The target was the cell division protein ZapA from Aerococcaceae, possibly a single domain of it: MERNLRFKAKIAGKEYTIVGQKSALHLNSVVDIVNNQLQQLTELTPELSNEDRSILMSVNAISDQLMKEQQILELEKEIEQLKTQIESKQSARPNYSRRDQSNSHQVPYERE

The starting binder was an antibody Fv with these heavy and light variable domains: VH: QITLKESGPTLVKPTQTLTLTCTVSGFSMKGSGIHWIRQPPGKALEWLGVIFYGGKKFYNAAFMSRLTITKDNSKNQVVLTMNNMDPVDTATYYCARAHHYGHPLDYWGQGTLVTVSS VL: DIQMTQSPSSLSASVGDRVTITCKASQDISDNLAWYQQKPGKAPKLLIYDAKKLHTGVPDRFSGSGYGTDFTFTISSLQPEDIATYFCQQYDDTSVTFGQGTKLEIK

Predicted starting complex, target first:
Amino acid sequence: MERNLRFKAKIAGKEYTIVGQKSALHLNSVVDIVNNQLQQLTELTPELSNEDRSILMSVNAISDQLMKEQQILELEKEIEQLKTQIESKQSARPNYSRRDQSNSHQVPYERE
Amino acid sequence: QITLKESGPTLVKPTQTLTLTCTVSGFSMKGSGIHWIRQPPGKALEWLGVIFYGGKKFYNAAFMSRLTITKDNSKNQVVLTMNNMDPVDTATYYCARAHHYGHPLDYWGQGTLVTVSS
Amino acid sequence: DIQMTQSPSSLSASVGDRVTITCKASQDISDNLAWYQQKPGKAPKLLIYDAKKLHTGVPDRFSGSGYGTDFTFTISSLQPEDIATYFCQQYDDTSVTFGQGTKLEIK
């Protein structure tokens, strides 16, 4: 059963209670990043309200999340290509010196 | 290549102030916390404090009256200052990085032994 | 502060043995626990984080388990290069604490 933490944070001068399963150390890091991003937006867009800056920050955060998800997909594809490359080399030259060289049978699956 | 390196004096007299610098490379301090940890000879690790990307700090309550952690982002440096050193403060001092959004100390400096003796 | 109590303080085992070290937190820390290996004269190395996740490059003979207050670190088949002191560390609170360490020797 996972724990819920009630964490008090100060964001842009206001106090909030954040409820979640992450540590206080993690949530402090998140709040620090949020406050710095809002400060940067304040310097770039001094004419906007705090509400408008918060919406812009949310858009930027979702955009970054989507970019990171795309990067994860590309990395997963690269990992799979490297795994296939490694398996091709091992199949072409049996590695009888591998650490896990048991007497386990190998069953061929090809029916040609 | 991610590295952290502690630098500063290796011998300090009792009552003097210790200043150690952690120089980081291979990563942006944005999104990272830099911790200071010490280890007296033959003893357990003692956490001293952390400074976050935005400058927020937390200190071990046992040391907070004489401990200051600061950073200079332009130099990629984090500085530990500890006042009123005593022979019991003899230890190897480490700086270490906390991963962005995670909090394990995934990269450590090599450490520097600081001896407090007259 | 959250106290971390490690057991045993030292242990001796043979190559190939299964080794188990435990760590108990004085309060619920969820899965916010890491395990480190420290060889003499060297900085600690991260092995396991979030109680059970293997850090990059760490051999899979190392494992961790637990949630809440009771945590276990296991080496499934001890190797000669595993001579070290092992530490747990909680990072649930802003005041980080370490266990006192377990010195592992090979007989």

The site on ZapA combined a helical stretch (Ala24, Leu25, His26, Asn28, Ser29, Asp32 and Asn36) with loop residues just before it (Gln21 to Ser23) and at the N-terminus (Met1 to Arg3). All structures and binding outcomes described here were computed, not measured.

Binder residues carry the prefix H: or L: for the heavy or light chain and are numbered sequentially along each, rather than by an antibody scheme. Target residues have no prefix. Each variant was made from the template, the best design up to that point. The first template was the starting Fv, which could not be placed on ZapA with confidence.

## Variant 1: H:G55H + H:Y101T + H:H103S

With H:G55H + H:Y101T + H:H103S, the binder was predicted to bind ZapA less readily. The changes put a histidine in place of a flexible glycine in CDR-H2 and exchanged two rings in CDR-H3 for small hydroxyl side chains. Neither design had a reliable pose, so contacts could not explain the decline. The starting Fv remained the template.

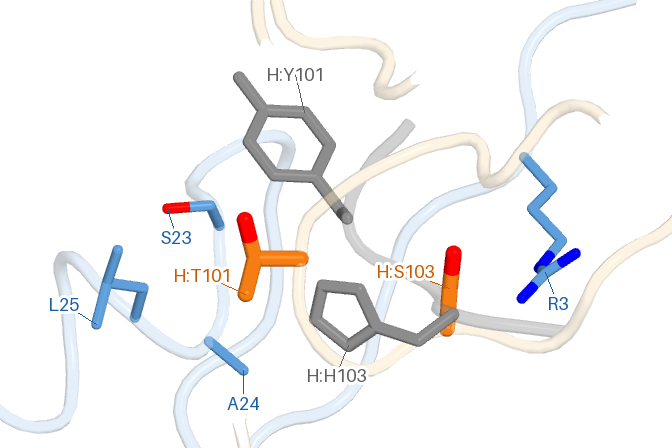
H:Y101T and H:H103S near target Arg3, Ser23, Ala24 and Leu25, with the old binder laid onto the new pose, old side chains in gray, new ones in orange and target residues in blue. These views use one predicted model apiece and draw its polar contacts as dashes; only those that persist from model to model count as bonds in the text.

## Variant 2: H:F58L

Applied to the template, H:F58L was predicted to benefit binding. The binder now had a credible pose, in which H:Leu58 of CDR-H2 rested against Asn28 on the target helix. Leucine is hydrophobic like phenylalanine but smaller, and it may have let the loop settle where the rigid ring did not fit. This variant became the template.

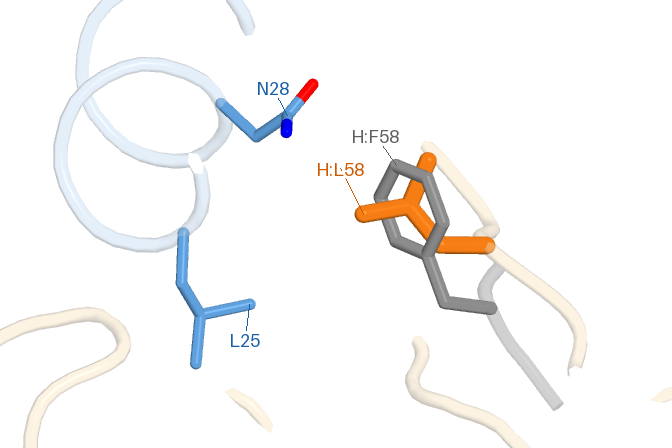
H:F58L with target Leu25 and Asn28.

## Variant 3: H:G54R + H:H103Q

Computed against the template, H:G54R + H:H103Q came out strongly negative for binding. The backbone of H:Gly54 in CDR-H2 had hydrogen-bonded to Asp32, while H:His103 in CDR-H3 had only grazed His26. The variant had no dependable pose and was dropped. Arginine might seem a natural partner for aspartate, but this bond used the main chain and may have needed glycine's small size or flexibility. The effects of the two changes could not be separated.

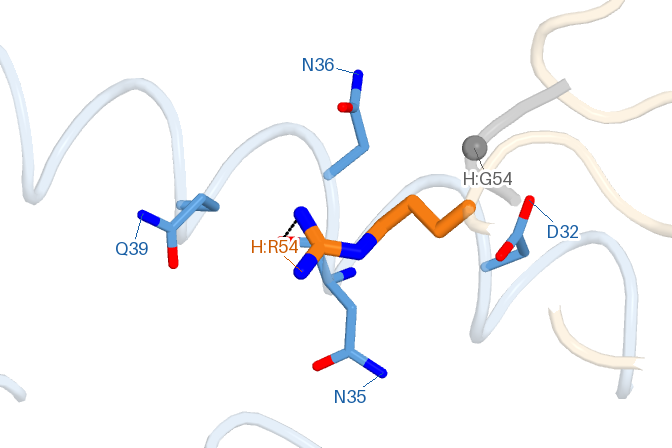
H:G54R with target Asp32, Asn35, Asn36 and Gln39.

## Variant 4: H:L58F + H:H99E

If H:L58F + H:H99E were made, binding would be expected to suffer badly. H:Leu58 had lain against Asn28, whereas H:His99 in CDR-H3 had made no lasting contact with the target. With phenylalanine restored, the pose was uncertain again, as at the start. The reversion was therefore a likely contributor, although the new negative charge may have added to the loss. Neither change was kept.

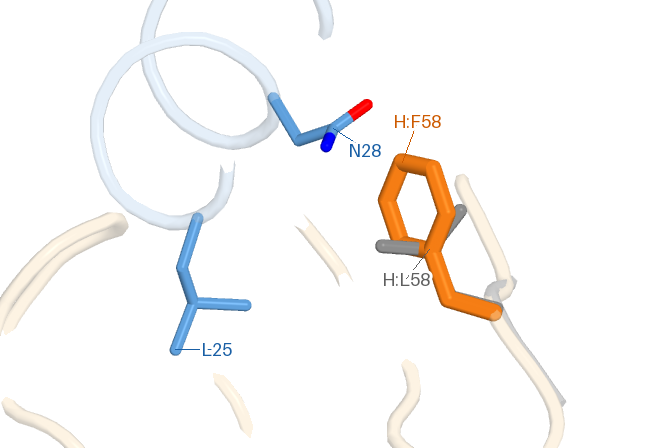
H:L58F near target Leu25 and Asn28, with the variant laid onto the template's pose.

## Variant 5: H:L58T

Next to the template, the H:L58T variant was predicted to bind worse. The leucine that had met Asn28 gave way to a shorter, more polar side chain, and no clear pose remained. Together with the phenylalanine result, this suggested that the position needed a medium-sized aliphatic group, long enough to reach the helix without crowding it. H:Leu58 stayed.

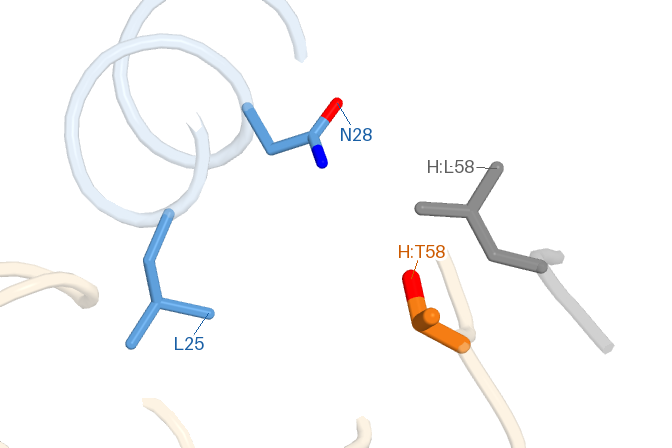
H:L58T with target Leu25 and Asn28.

## Variant 6: H:G55N + H:G102S

Carrying H:G55N + H:G102S, the binder was predicted to bind about as before. In CDR-H2, H:Gly55 had made a backbone hydrogen bond to Asp32, which H:Asn55 merely brushed. In CDR-H3, H:Ser102 lost the glycine's faint contact with Leu25 and Ser29, while neighbouring H:His103 gained packing against His26. These losses and gains may have cancelled, and the template was unchanged.

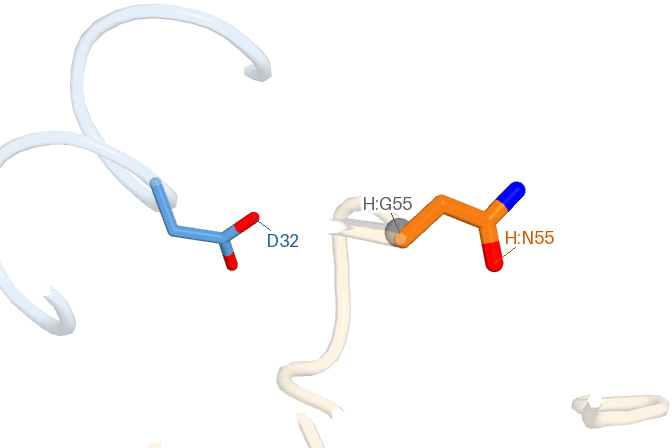
H:G55N with target Asp32.

## Variant 7: H:G54D + H:Y101K

Applied to the template, H:G54D + H:Y101K was predicted to be highly detrimental. H:Gly54 had bonded to Asp32 through its backbone, and the ring of H:Tyr101 in CDR-H3 had lain against Ser29 and Ile33. The variant could not be placed reliably and was discarded. An aspartate close to Asp32 could be repelled, and lysine lacks tyrosine's flat packing surface, so either change or both may have been responsible.

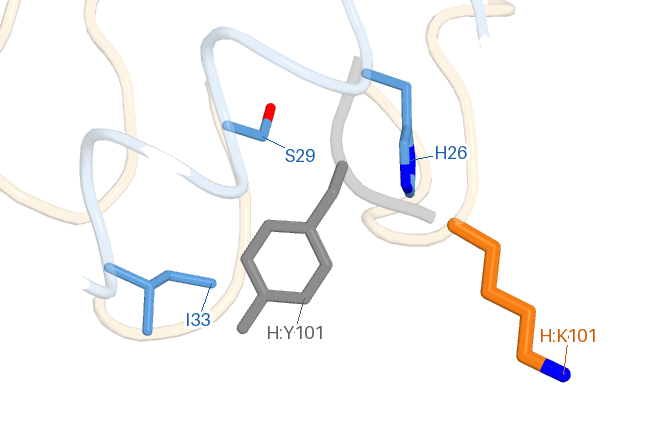
H:Y101K near target His26, Ser29 and Ile33, with the variant laid onto the template's pose.

## Variant 8: H:F52K + H:L58H

The computed effect of H:F52K + H:L58H on binding was strongly negative relative to the template. H:Phe52 had covered Asn28, Ser29 and Asp32, and H:Leu58 had also pressed against Asn28. With both CDR-H2 side chains made polar, no convincing pose was found. The loss of nonpolar surface against the helix was a plausible cause, though the share of each change was unknown. Both residues were left as they had been.

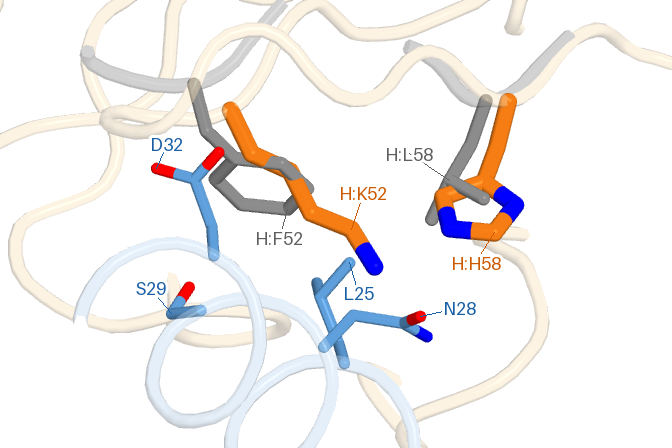
H:F52K + H:L58H near target Leu25, Asn28, Ser29 and Asp32, with the variant laid onto the template's pose.

## Variant 9: H:G102T

If H:G102T were made, predicted binding would be essentially untouched. H:Gly102 had only skimmed Leu25 and Ser29, and H:Thr102 made no consistent contact with the target. This CDR-H3 position apparently had little to lose at the interface. The change was not adopted from this variant.

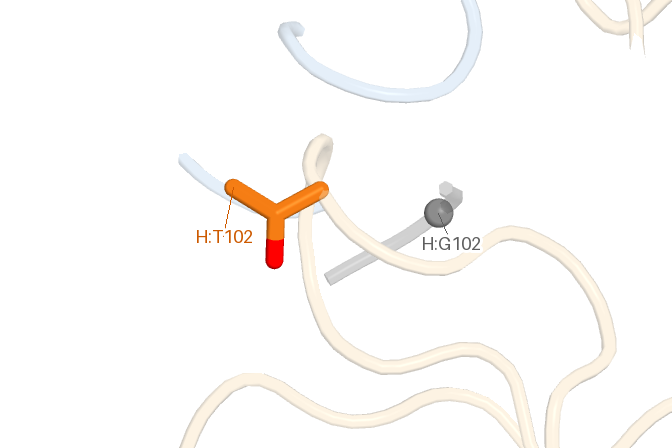
H:G102T, with the old binder laid onto the new pose and no target residue close enough to be drawn.

## Variant 10: H:G102I + L:S30G

Next to the template, the H:G102I + L:S30G variant was modelled as binding about equally well. H:Ile102, like serine and threonine before it, found no steady partner. In CDR-L1, L:Ser30 had packed against Arg3, which L:Gly30 hardly reached. Elsewhere, L:Thr94 gained a hydrogen bond to Asn28, perhaps offsetting that loss. The template was retained.

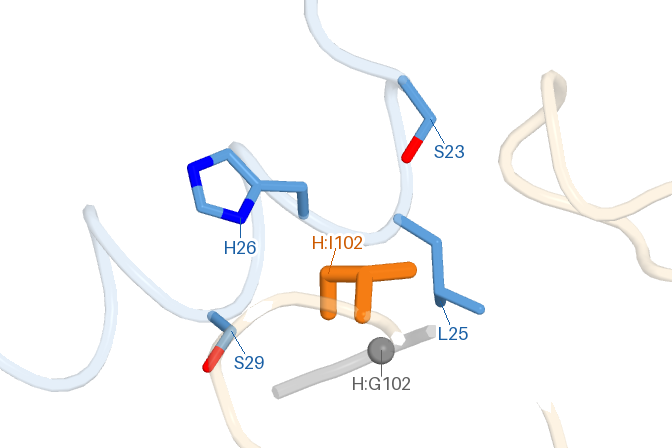
H:G102I with target Ser23, Leu25, His26 and Ser29.

## Variant 11: H:Y53V + L:N32Y + L:V96L

With H:Y53V + L:N32Y + L:V96L, the binder was predicted to bind more readily. In CDR-H2, H:Tyr53 had scarcely met Asp32, whereas H:Val53 bonded to it through the backbone and packed against Ile33. In CDR-L1, L:Asn32 had rested on Ser23. The longer L:Tyr32 kept that contact, lay against Lys22 and hydrogen-bonded to the backbone of Gln21. In CDR-L3, L:Leu96 touched Leu25 as lightly as the valine had.

The pose also shifted. L:Asp92 gained a main-chain hydrogen bond with the backbone of Leu25, L:Thr94 packed against Leu25, and H:Lys56 traded packing on Asn28 for a hydrogen bond to it. H:His35 lost its contact with Leu25, and H:Gly55 its bond to Asp32. A fuller grip by the light chain may explain the gain, but no single change could be credited. All three entered the template.

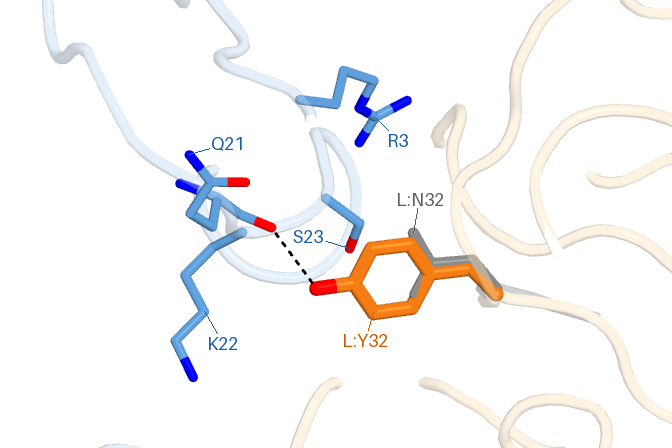
L:N32Y near target Arg3, Gln21, Lys22 and Ser23, with the old binder laid onto the new pose.

## Variant 12: H:H103W + L:D28L + L:I29P

Applied to the new template, H:H103W + L:D28L + L:I29P was predicted to be detrimental. H:His103 had been in slight contact with Leu25, while H:Trp103 packed against the C-terminal Glu112. In CDR-L1, L:Asp28 had engaged Arg3 through packing and a backbone hydrogen bond, and L:Leu28 did neither. L:Pro29, like the isoleucine, only grazed Arg3.

As the pose moved, L:Asp92 lost its backbone bond with Leu25, and L:Thr94 let go of Leu25 and Asn28. Removing an acidic residue beside Arg3, constraining the loop with proline and adding a bulky indole could each have contributed. The variant was set aside.

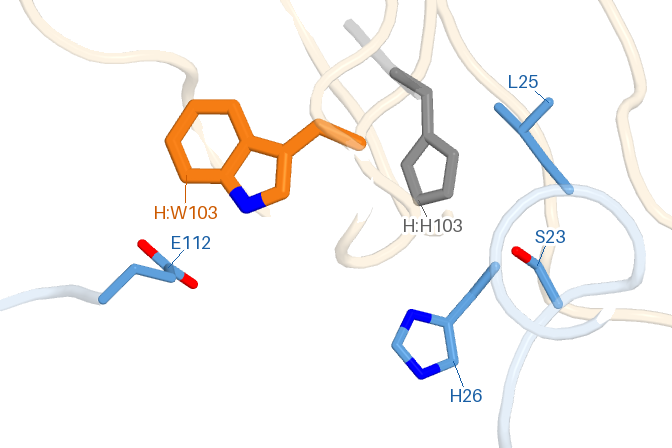
H:H103W with target Ser23, Leu25, His26 and Glu112.

## Variant 13: L:Y32W

Computed against the template, L:Y32W was negative for binding. Tryptophan packed along Gln21, Lys22 and Ser23 but lacked tyrosine's hydrogen bond to the Gln21 backbone. The binder shifted, and both the backbone bond of L:Asp92 and the packing of L:Thr94 with Leu25 disappeared. This single change suggested that tyrosine's size and hydroxyl suited the target loop better than a larger aromatic surface did. L:Tyr32 was kept.

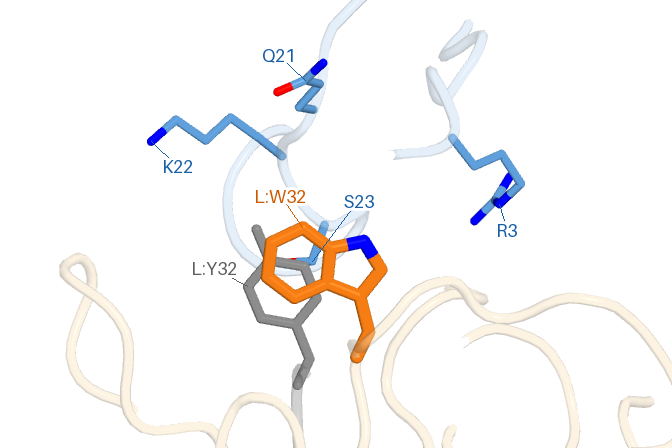
L:Y32W with target Arg3, Gln21, Lys22 and Ser23.

## Variant 14: H:G33I + L:S95P

If H:G33I + L:S95P were made, binding would be expected to improve. H:Gly33 in CDR-H1 had made no regular contact, and H:Ile33 only just reached Ser29. Neither L:Ser95 nor L:Pro95 in CDR-L3 held on to the target. The pose adjusted so that L:Asp93 packed against Ala24, while H:Val53 left Ile33 and L:Thr94 lost its contacts with Leu25 and Asn28.

These contacts did not readily explain the gain. Replacing glycine and introducing proline both restrict a backbone, so the loops may have been better held in shape. Both changes were carried forward.

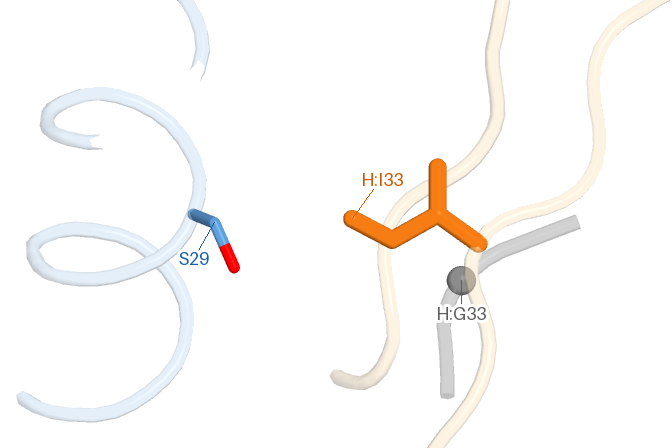
H:G33I with target Ser29.

## Variant 15: H:G102T + H:P104A

Next to the template, the H:G102T + H:P104A variant was predicted to bind better. Neither CDR-H3 position had a stable target contact before or after. Nearby, however, H:Tyr101 gained a hydrogen bond to Lys22 and packing against His26, while H:His100 lost a backbone bond to Ser29. The changes probably acted by reshaping the loop. H:G102T alone had been neutral, which hinted at a role for H:P104A, but that comparison used an earlier template. The pair was adopted.

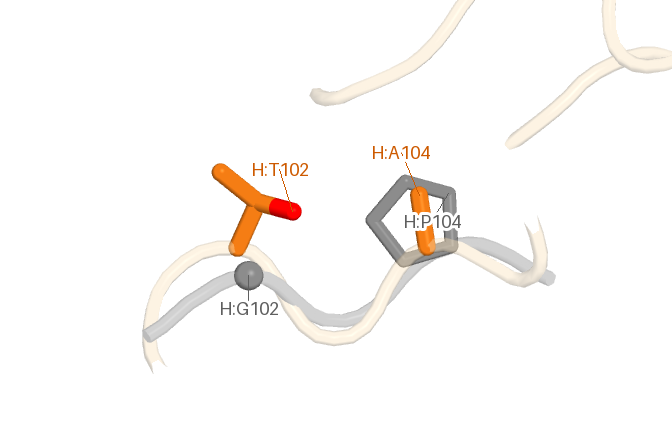
H:G102T + H:P104A, with no target residue close enough to be drawn.

## The resulting design

Variant 15 was the best design overall, with a confidently modelled interface and far better predicted binding than the start. It carried H:G33I + H:Y53V + H:F58L + H:G102T + H:P104A + L:N32Y + L:S95P + L:V96L.

Its sequence was: VH: QITLKESGPTLVKPTQTLTLTCTVSGFSMKGSIIHWIRQPPGKALEWLGVIFVGGKKLYNAAFMSRLTITKDNSKNQVVLTMNNMDPVDTATYYCARAHHYTHALDYWGQGTLVTVSS VL: DIQMTQSPSSLSASVGDRVTITCKASQDISDYLAWYQQKPGKAPKLLIYDAKKLHTGVPDRFSGSGYGTDFTFTISSLQPEDIATYFCQQYDDTPLTFGQGTKLEIK

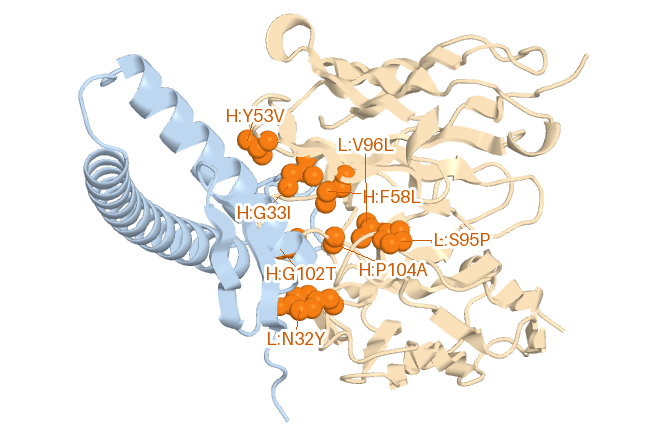
The whole final complex, with ZapA in pale blue, the binder in pale orange and the side chains that differ from the start as orange spheres.

## What ZapA wanted from a binder

On the target helix, the predictions favored a close-fitting CDR-H2. The aromatic H:Phe52 spread over Leu25, Asn28, Ser29 and Asp32, the backbones of H:Val53, H:Gly54 and H:Lys56 bonded to Asp32, and the medium-sized aliphatic H:Leu58 met Asn28. In CDR-H3, rings able to hydrogen-bond served well: H:Tyr101 engaged Lys22 and His26, and H:His103 packed against Leu25 and His26 while bonding to the latter.

On the target's loops and the start of the helix, the predictions favored L:Tyr32 along Gln21 to Ser23, with acidic residues around Arg3. L:Asp28 lay against that arginine, and L:Asp92 formed a salt bridge to it while bonding backbone to backbone with Ala24 and Leu25. L:Asp93 added packing on Ala24. Positions with little direct contact also seemed to matter, probably through loop shape, with H:Ile33 favored together with L:Pro95, and H:Thr102 together with H:Ala104.

The clearest substitutions to avoid, each evaluated alone, were phenylalanine or threonine in place of H:Leu58 and tryptophan in place of L:Tyr32. The predictions also strongly disfavored variants with a charged residue replacing H:Phe52, H:Gly54, H:His99 or H:Tyr101, although each of those came with a second change.